# Antibody edits at a basic surface of a cupredoxin-like domain

The target was a cupredoxin-like domain protein from Rickettsieae, possibly a single domain of a longer chain.

Target sequence: MVIKDHKFEPSEIHVHANKRIELIIENLDDSVEEFESRDLKREKIIPAHSTVKIMLPPLKQGSYKFFGEFNEETAQGVIIVE

Starting antibody Fv: VH: DVQLQESGPSLVKPSQTLSLTCSVTGDSVTSDIWSWIRKFPGNRLEYMGYVSYSGSTEYNPSLKSRISITRDTSKNQYYLDLNSVTTEDTATYYCANDEMDYWGQGTLVTVSA VL: DIVLTQSPATLSVTPGNSVSLSCRASQSVQDDLHWYQQKSHESPRLLIKYADELESGIPSRFRGRGRGTRFRLSINSVETEDFGMYFCQQRFDLPDTFGGGTKLEIK

Modelled complex:
Amino acid sequence: MVIKDHKFEPSEIHVHANKRIELIIENLDDSVEEFESRDLKREKIIPAHSTVKIMLPPLKQGSYKFFGEFNEETAQGVIIVE
Amino acid sequence: DVQLQESGPSLVKPSQTLSLTCSVTGDSVTSDIWSWIRKFPGNRLEYMGYVSYSGSTEYNPSLKSRISITRDTSKNQYYLDLNSVTTEDTATYYCANDEMDYWGQGTLVTVSA
Amino acid sequence: DIVLTQSPATLSVTPGNSVSLSCRASQSVQDDLHWYQQKSHESPRLLIKYADELESGIPSRFRGRGRGTRFRLSINSVETEDFGMYFCQQRFDLPDTFGGGTKLEIK
């Protein structure tokens, strides 16, 4: 997943239930962003032009929303666990 | 049940590369995240790194660029290479699955001239 | 790196008594804190995952609790097979880290 023009691309990610998840985020923008999710209880600063890996615990089936703290109106997404 | 077993030399000279193999049975090496952990004299544990489902890797920054973790899907094995070892790399080396409910028995590697 | 500080370093106990081991994290790890037992010449054995979930096959006298930065492992009525090293591990932030361990020994 990448951050470009204050958006997450792709904004919808499909993963398998009951396995740990490697969430790799590359920020292509010149500005800092923060991955944030109440559903995942996670927040992580992603510096400009950097790549960050977030390890998520095994999740039950469902939808887990996330957003960019610094660009909430444009930087939104969801993890679909199947 | 998953079973893991470490293999490799028990003695390595300083400046050489430490190379270990973990043989996995009861699961596919492509179906999990597979880890290397070591235990130093004095009971300190260090998580060394992993190879993931896709073959991507993550390494402990303390090992810098000395570490490499690879896998061979046809042999159902994954490997640890640690370059430029010193006596401080003397430890018992373990392989483990991601949940860490399955561990190999451990192999002691001594780094000595 | 998230530092895990275990205390006490050594805990002497008479079988039949209960004990509690401490693990403190340098920053919040939520509930991504796990406990292992390691006896002499054995591999580590997972006891508790995610702070309070008892691993299958582990006796119910083991109990984990905690969240955030303070965690405890309790052993009710210690048995002779329980003596050995106990480690906490966090998996919340990379790299995974372990505590320095607590040695549980016979008094």
């Amino acid at each position: 997943m990448v951050i470009k023009d204050h958006k997450f691309e792709p904004s919808e990610i499909h993963v398998h239930a009951n396995k740990r998840i490697e969430l790799i985020i590359e920020n292509l923008d010149d500005s800092v962003e923060e991955f944030e999710s109440r559903d995942l209880k996670r927040e992580k600063i992603i510096p400009a032009h950097s790549t960050v890996k977030i390890m998520l615990p095994p999740l039950k089936q469902g939808s887990y929303k996330f957003f960019g703290e610094f660009n909430e109106e444009t930087a939104q997404g969801v993890i679909i666990v199947e | 049940d998953v079973q893991l077993q470490e293999s490799g030399p028990s003695l390595v000279k300083p400046s050489q590369t430490l190379s270990l193999t973990c043989s996995v049975t009861g699961d596919s090496v492509t179906s999990d995240i597979w880890s290397w952990i070591r235990k130093f004299p004095g009971n300190r544990l260090e998580y060394m790194g992993y190879v993931s489902y896709s073959g991507s890797t993550e390494y402990n920054p303390s090992l810098k660029s000395r570490i490499s973790i690879t896998r061979d899907t046809s042999k159902n094995q994954y490997y640890l290479d640690l370059n430029s070892v010193t006596t401080e790399d003397t430890a018992t080396y373990y392989c483990a699955n991601d949940e860490m409910d399955y561990w190999g028995q451990g192999t002691l590697v001594t780094v000595s001239a | 790196d998230i530092v895990l500080t275990q205390s006490p370093a050594t805990l002497s106990v008479t079988p039949g008594n209960s004990v509690s081991l401490s693990c403190r994290a340098s920053q919040s790890v939520q509930d991504d804190l796990h406990w292992y037992q390691q006896k002499s010449h054995e591999s580590p054995r997972l006891l508790i995952k995610y702070a309070d979930e008892l691993e299958s096959g582990i006796p119910s006298r083991f109990r984990g609790r905690g969240r955030g930065t303070r965690f405890r492992l309790s052993i009710n009525s210690v048995e002779t097979e329980d003596f050995g090293m106990y480690f906490c591990q966090q998996r919340f932030d990379l790299p995974d880290t372990f505590g320095g361990g607590t040695k549980l020994e016979i008094k």

The site comprised strand residues E22, K41, R42, K44, K53 and M55, together with loop residues K19, R20, R38 and P57. Heavy- and light-chain residues are prefixed H: and L:, target residues have no prefix, and numbering is sequential along each chain.

All structures and binding outcomes here were computed, and none was measured. Each mutant was made from the best design so far, the baseline, and compared with it.

## The heavy chain around E22 and M55

The first edit was H:I33L in CDR-H1, where the isoleucine only grazed M55. The H:I33L mutant showed unchanged predicted binding and was not kept. Leucine brushed R20, E22 and M55, so the exchange of similar hydrophobic side chains apparently left a marginal contact marginal.

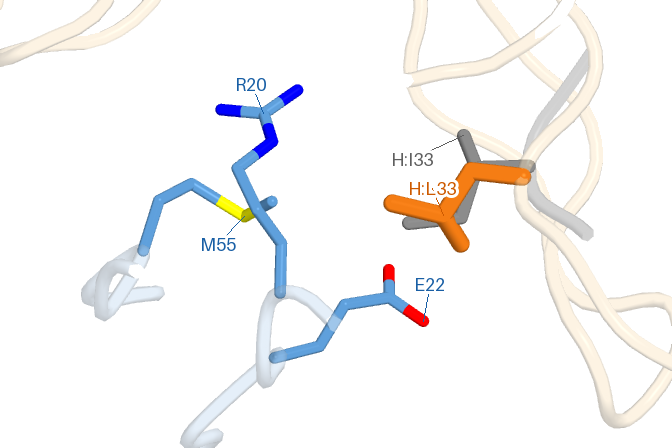
H:I33L beside R20, E22 and M55, with the old side chain in gray, the new one in orange and target residues in blue. Dashes in these pictures mark polar contacts in a single prediction; the text goes by what most predictions agree on, which may be fewer bonds.

H:Y53W/H:T57L altered two CDR-H2 positions. H:Y53 lay against K19 and hydrogen-bonded to the R20 backbone, while H:T57 just reached K53. With both edits applied, binding was predicted to be maintained, and the baseline stood. Tryptophan retained only a light touch on R20, and the leucine backbone hydrogen-bonded to K53. Packing of H:D98 with R20 and of L:L94 with K53 was lost. The new bond may have offset these losses.

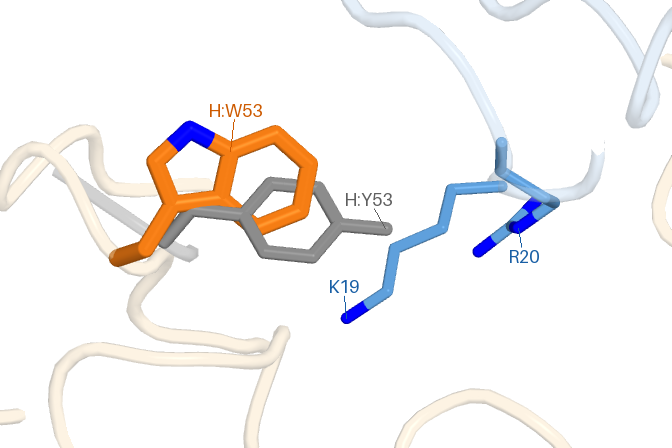
H:Y53W with K19 and R20.

H:Y50D/H:Y53F combined a more conservative edit of H:Y53 with replacement of H:Y50, also in CDR-H2, which hydrogen-bonded to E22 and K53 and rested against E22 and M55. According to the prediction, this mutant bound far worse than the baseline, and it was discarded. It could not be placed reliably on the target. Both hydroxyls were gone and a negative charge had been introduced near E22, but the two edits could not be judged separately.

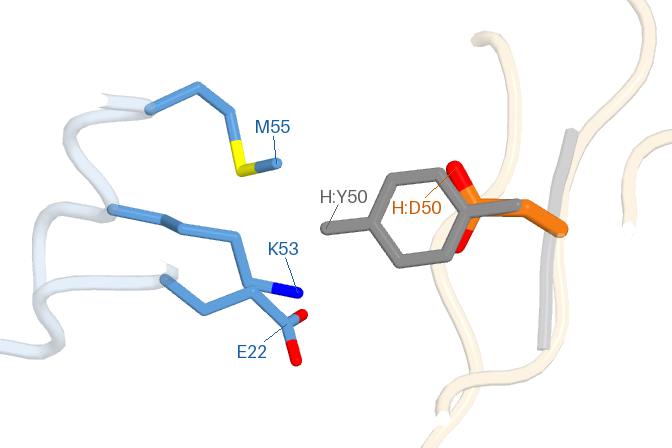
H:Y50D laid onto the earlier design's pose, with E22, K53 and M55.

H:S52N replaced a CDR-H2 serine that hydrogen-bonded to E22. Versus the baseline, H:S52N was predicted to bind better, and it was carried forward. Asparagine kept the bond and added close contact with E22, probably because its larger amide filled more space while still donating to the carboxylate. Elsewhere, salt bridges formed from L:D31 to K41 and from L:D32 to R42. Backbone-mediated hydrogen bonds were lost between H:Y53 and R20, L:Q30 and K41, and L:F92 and R42, so the benefit may have involved a shift of the whole interface.

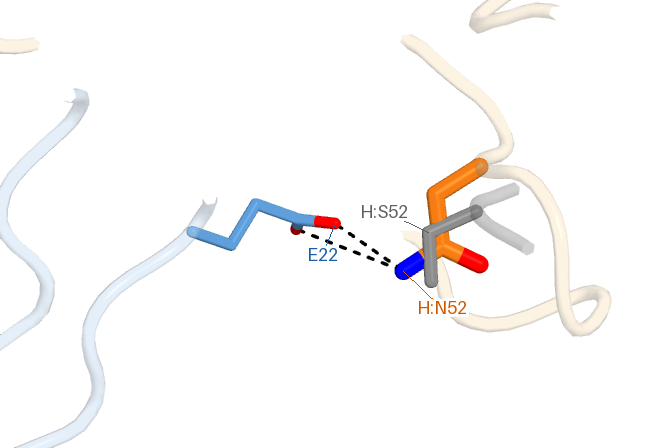
H:S52N with E22.

## The basic patches at K41 and R20

L:D31K reversed the charge of the CDR-L1 aspartate that now paired with K41. The mutant showed reduced predicted binding and was dropped. Lysine found no lasting partner, and the bridge from L:D32 to R42 also disappeared. L:D93 paired with R42 instead, and the hydrogen bonds of L:Q30 and L:F92 returned, without making up the deficit. A positive side chain probably suited this basic patch poorly.

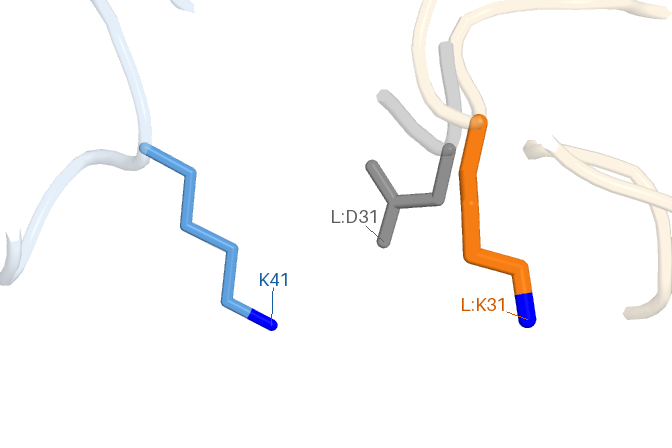
L:D31K with K41.

H:Y53F/L:F92L changed the tyrosine lying against K19 and the CDR-L3 phenylalanine lying against R42. With these edits applied, predicted binding was sharply reduced, and neither was kept. No dependable complex emerged to explain the loss. H:Y53F had now appeared in two poorly performing mutants, but never alone, and the earlier tryptophan mutant suggested that this hydroxyl was not indispensable.

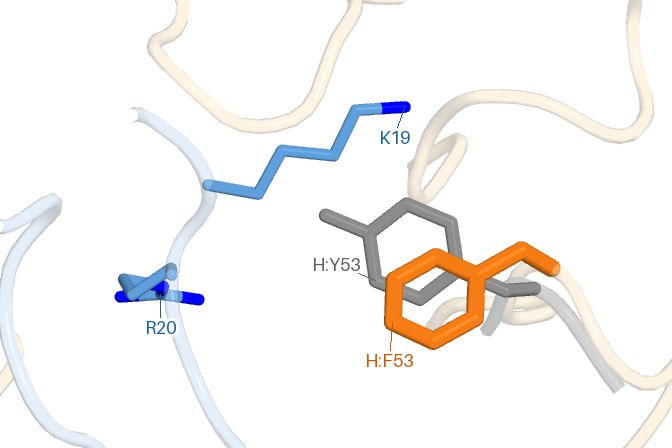
H:Y53F with K19 and R20.

L:D96W replaced a CDR-L3 aspartate that had no consistent contact with the target. According to the prediction, the mutant bound no differently from the baseline, which was retained. The indole settled against R20 and M55. R20 also gained packing from H:I33, a backbone hydrogen bond from H:Y53 and a salt bridge from H:E99, whereas K53 lost packing from H:E58 and L:L94. Gains on one side of the site seemed to be paid for on the other.

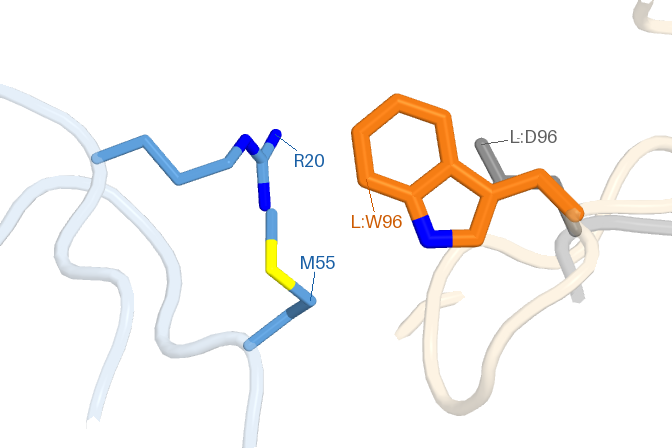
L:D96W with R20 and M55.

## CDR-H2 and the light-chain loops

H:S54D added a charge at a CDR-H2 position that did not regularly touch the target. Versus the baseline, H:S54D was expected to bind far worse, and it was set aside. Its placement on the target was uncertain, and the contacts offered no explanation. An effect on loop shape was possible, but an added acid was evidently no automatic benefit against this basic site.

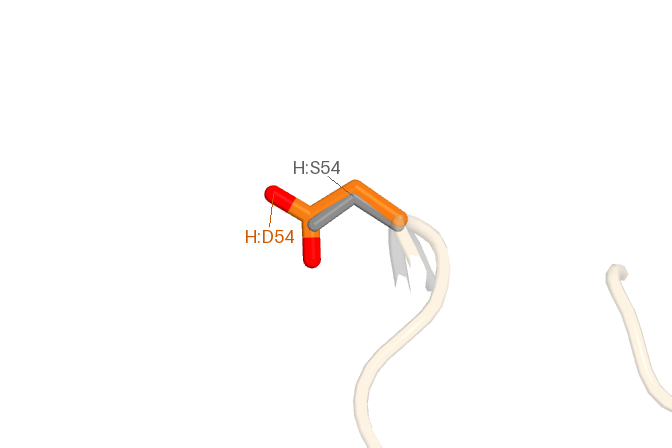
H:S54D laid onto the earlier design's pose, with no target residue close enough to be drawn.

L:Y50F/L:F92Q changed the CDR-L2 tyrosine resting on P57 and the phenylalanine against R42. The mutant showed improved predicted binding and became the baseline. L:F50 preserved the contact with P57, which apparently needed no hydroxyl. L:Q92 stayed against R42 and added hydrogen bonds to R42 and the K41 backbone. An amide can both accept from arginine and donate to a backbone carbonyl, making it a plausible source of the gain, although neither edit was tested alone.

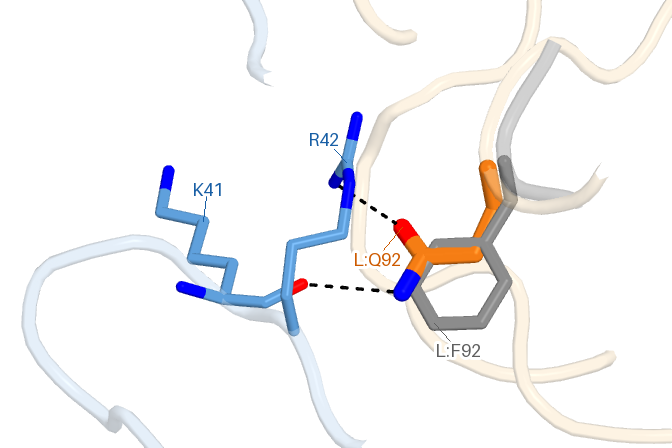
L:F92Q with K41 and R42.

L:R91Y replaced a CDR-L3 arginine whose positive charge sat close to that of R20. With L:R91Y applied, binding was predicted to be greatly reduced, and the edit was not adopted. The mutant had no well-defined binding position. Any relief of repulsion was seemingly outweighed, perhaps because a rigid ring fitted poorly where a flexible chain had been.

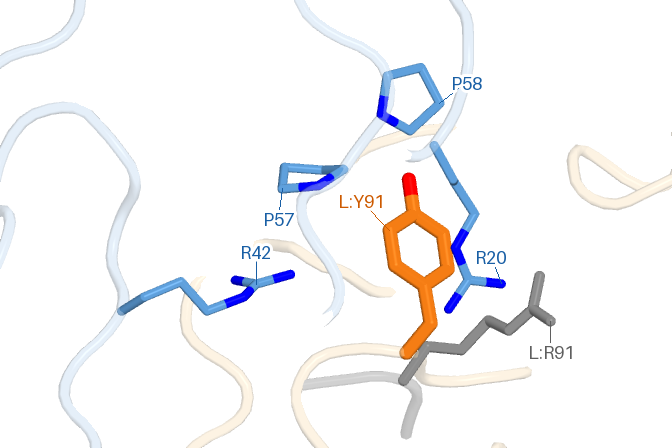
L:R91Y with R20, R42, P57 and P58.

H:N52L/L:D93N altered the asparagine bonded to E22 and the CDR-L3 aspartate that formed a salt bridge with K44. According to the prediction, the mutant bound far worse than the baseline, and it was abandoned. No trustworthy pose was obtained. Leucine cannot hydrogen-bond through its side chain and asparagine cannot form a salt bridge, so either loss, or both, could have been responsible.

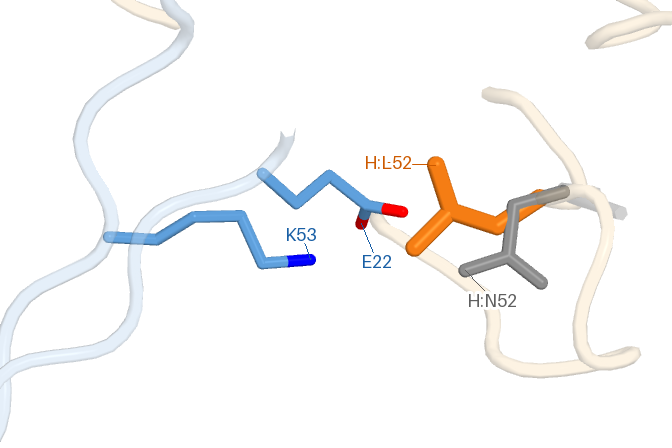
H:N52L laid onto the earlier design's pose, with E22 and K53.

L:Q30W/L:D96W introduced two tryptophans, one for the CDR-L1 glutamine lying against K41 and one for the aspartate that now grazed R20. Versus the baseline, the pair was predicted to bind better, and both edits were kept. L:W30 spanned R38 and K41, and L:W96 met R20 and M55. H:I33 and H:D98 closed against R20, as did L:D31 against K41, while the H:S31 backbone lost its hydrogen bond to K19.

Indole rings can cover the aliphatic stems of lysine and arginine and interact favorably with their charges, which may explain the gain. L:D96W alone had been neutral, but on an earlier baseline, so the credit could not be assigned to L:Q30W alone.

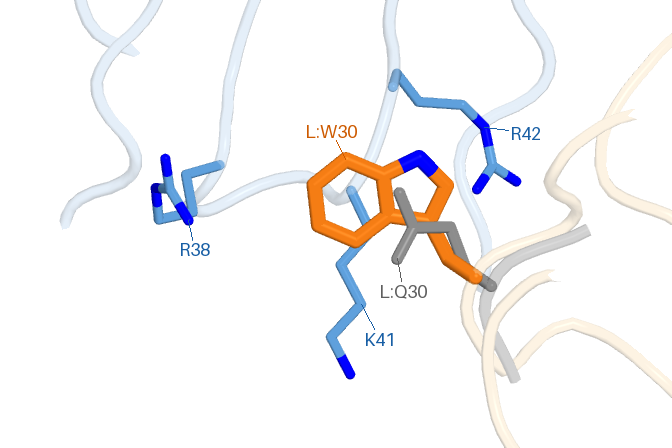
L:Q30W with R38, K41 and R42.

## Contacts with E22, K44 and R20

H:Y50D was next tested singly, removing the tyrosine that engaged E22, K53 and M55. The mutant showed greatly reduced predicted binding and was not retained. Aspartate made no persistent contact, H:N52 lost its hold on E22, and L:L94 no longer lay against K53. The negative charge of H:E58 came close to E22, and the only favorable addition was a bond from the L:Q92 backbone to R42. The tyrosine thus appeared to support neighboring contacts as well as its own, and this edit could have sufficed to explain the earlier H:Y50D/H:Y53F result.

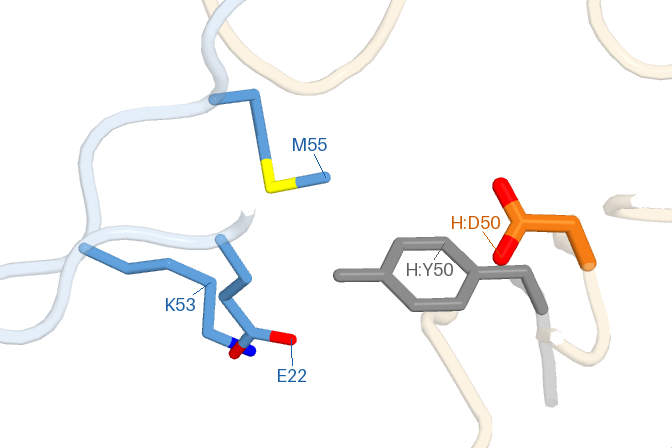
H:Y50D with E22, K53 and M55.

H:N52R/L:D93R put arginines in place of the partners of E22 and K44. With these edits applied, predicted binding fell steeply, and the baseline was unchanged. The complex could not be modelled with confidence. H:R52 might have paired with E22 but may have been too long, while L:R93 would have brought a positive charge toward K44. Their effects were not separated.

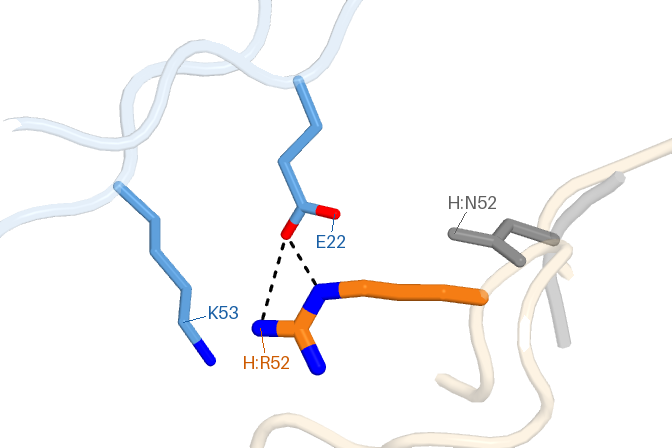
H:N52R laid onto the earlier design's pose, with E22 and K53.

L:R91Q/L:W96F changed the arginine near R20 and the tryptophan against R20 and M55. According to the prediction, the mutant bound about as well as the baseline and did not replace it. L:Q91 lay against R20 and hydrogen-bonded to R42 through its backbone. The smaller L:F96 kept only M55, and L:L94 lost its packing with K53. These changes may have cancelled out. The tolerance of glutamine here suggested that L:R91Y had suffered from its shape more than from the loss of charge.

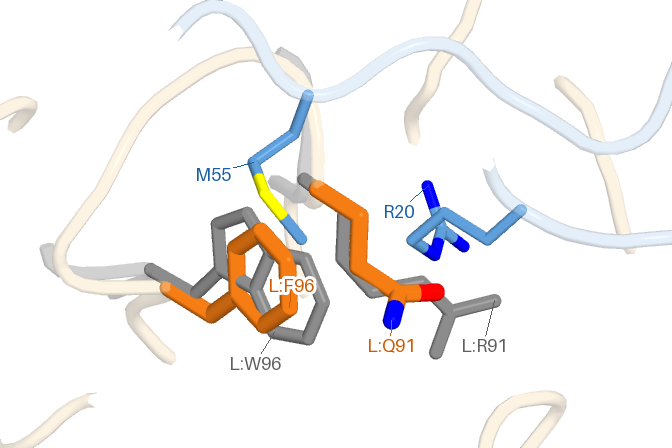
L:R91Q/L:W96F with R20 and M55.

## What the target wants from a binder

The best design carried H:S52N/L:Q30W/L:Y50F/L:F92Q/L:D96W. It was predicted to bind far better than the starting antibody, through a confidently modelled interface.

Final design: VH: DVQLQESGPSLVKPSQTLSLTCSVTGDSVTSDIWSWIRKFPGNRLEYMGYVNYSGSTEYNPSLKSRISITRDTSKNQYYLDLNSVTTEDTATYYCANDEMDYWGQGTLVTVSA VL: DIVLTQSPATLSVTPGNSVSLSCRASQSVWDDLHWYQQKSHESPRLLIKFADELESGIPSRFRGRGRGTRFRLSINSVETEDFGMYFCQQRQDLPWTFGGGTKLEIK

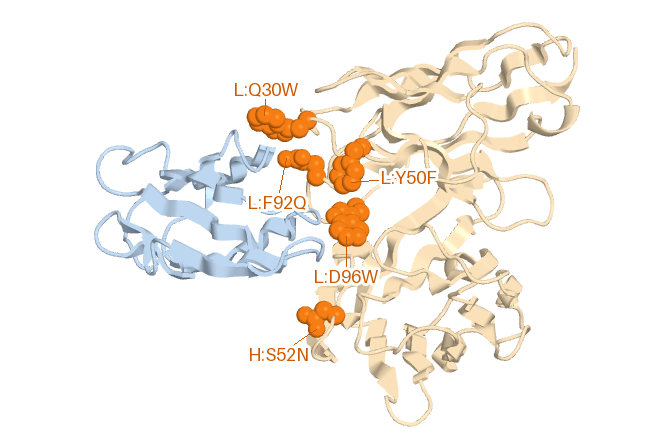
The final complex, with the target in pale blue, the binder in pale orange and side chains that differ from the start as orange spheres.

Around E22, the predictions favored tyrosine at H:50, which also reached K53 and M55, and a compact amide at H:52. On the basic face they favored acids with a direct partner, most clearly L:D31 with K41. The best design also paired L:D32 with R42, L:D93 with K44, H:E58 with K53 and H:D98 with R20, though none of these was tested singly.

As parts of paired edits, the predictions favored glutamine at L:92 to bond with K41 and R42, tryptophan at L:30 over R38 and K41, and an aromatic ring at L:96 against M55. Phenylalanine at L:50 sufficed for P57.

They disfavored aspartate at H:50 or H:54, lysine at L:31, tyrosine at L:91, and the joint replacement of H:N52 and L:D93. Both mutants containing H:Y53F also fared badly, although that edit's own share remained unknown.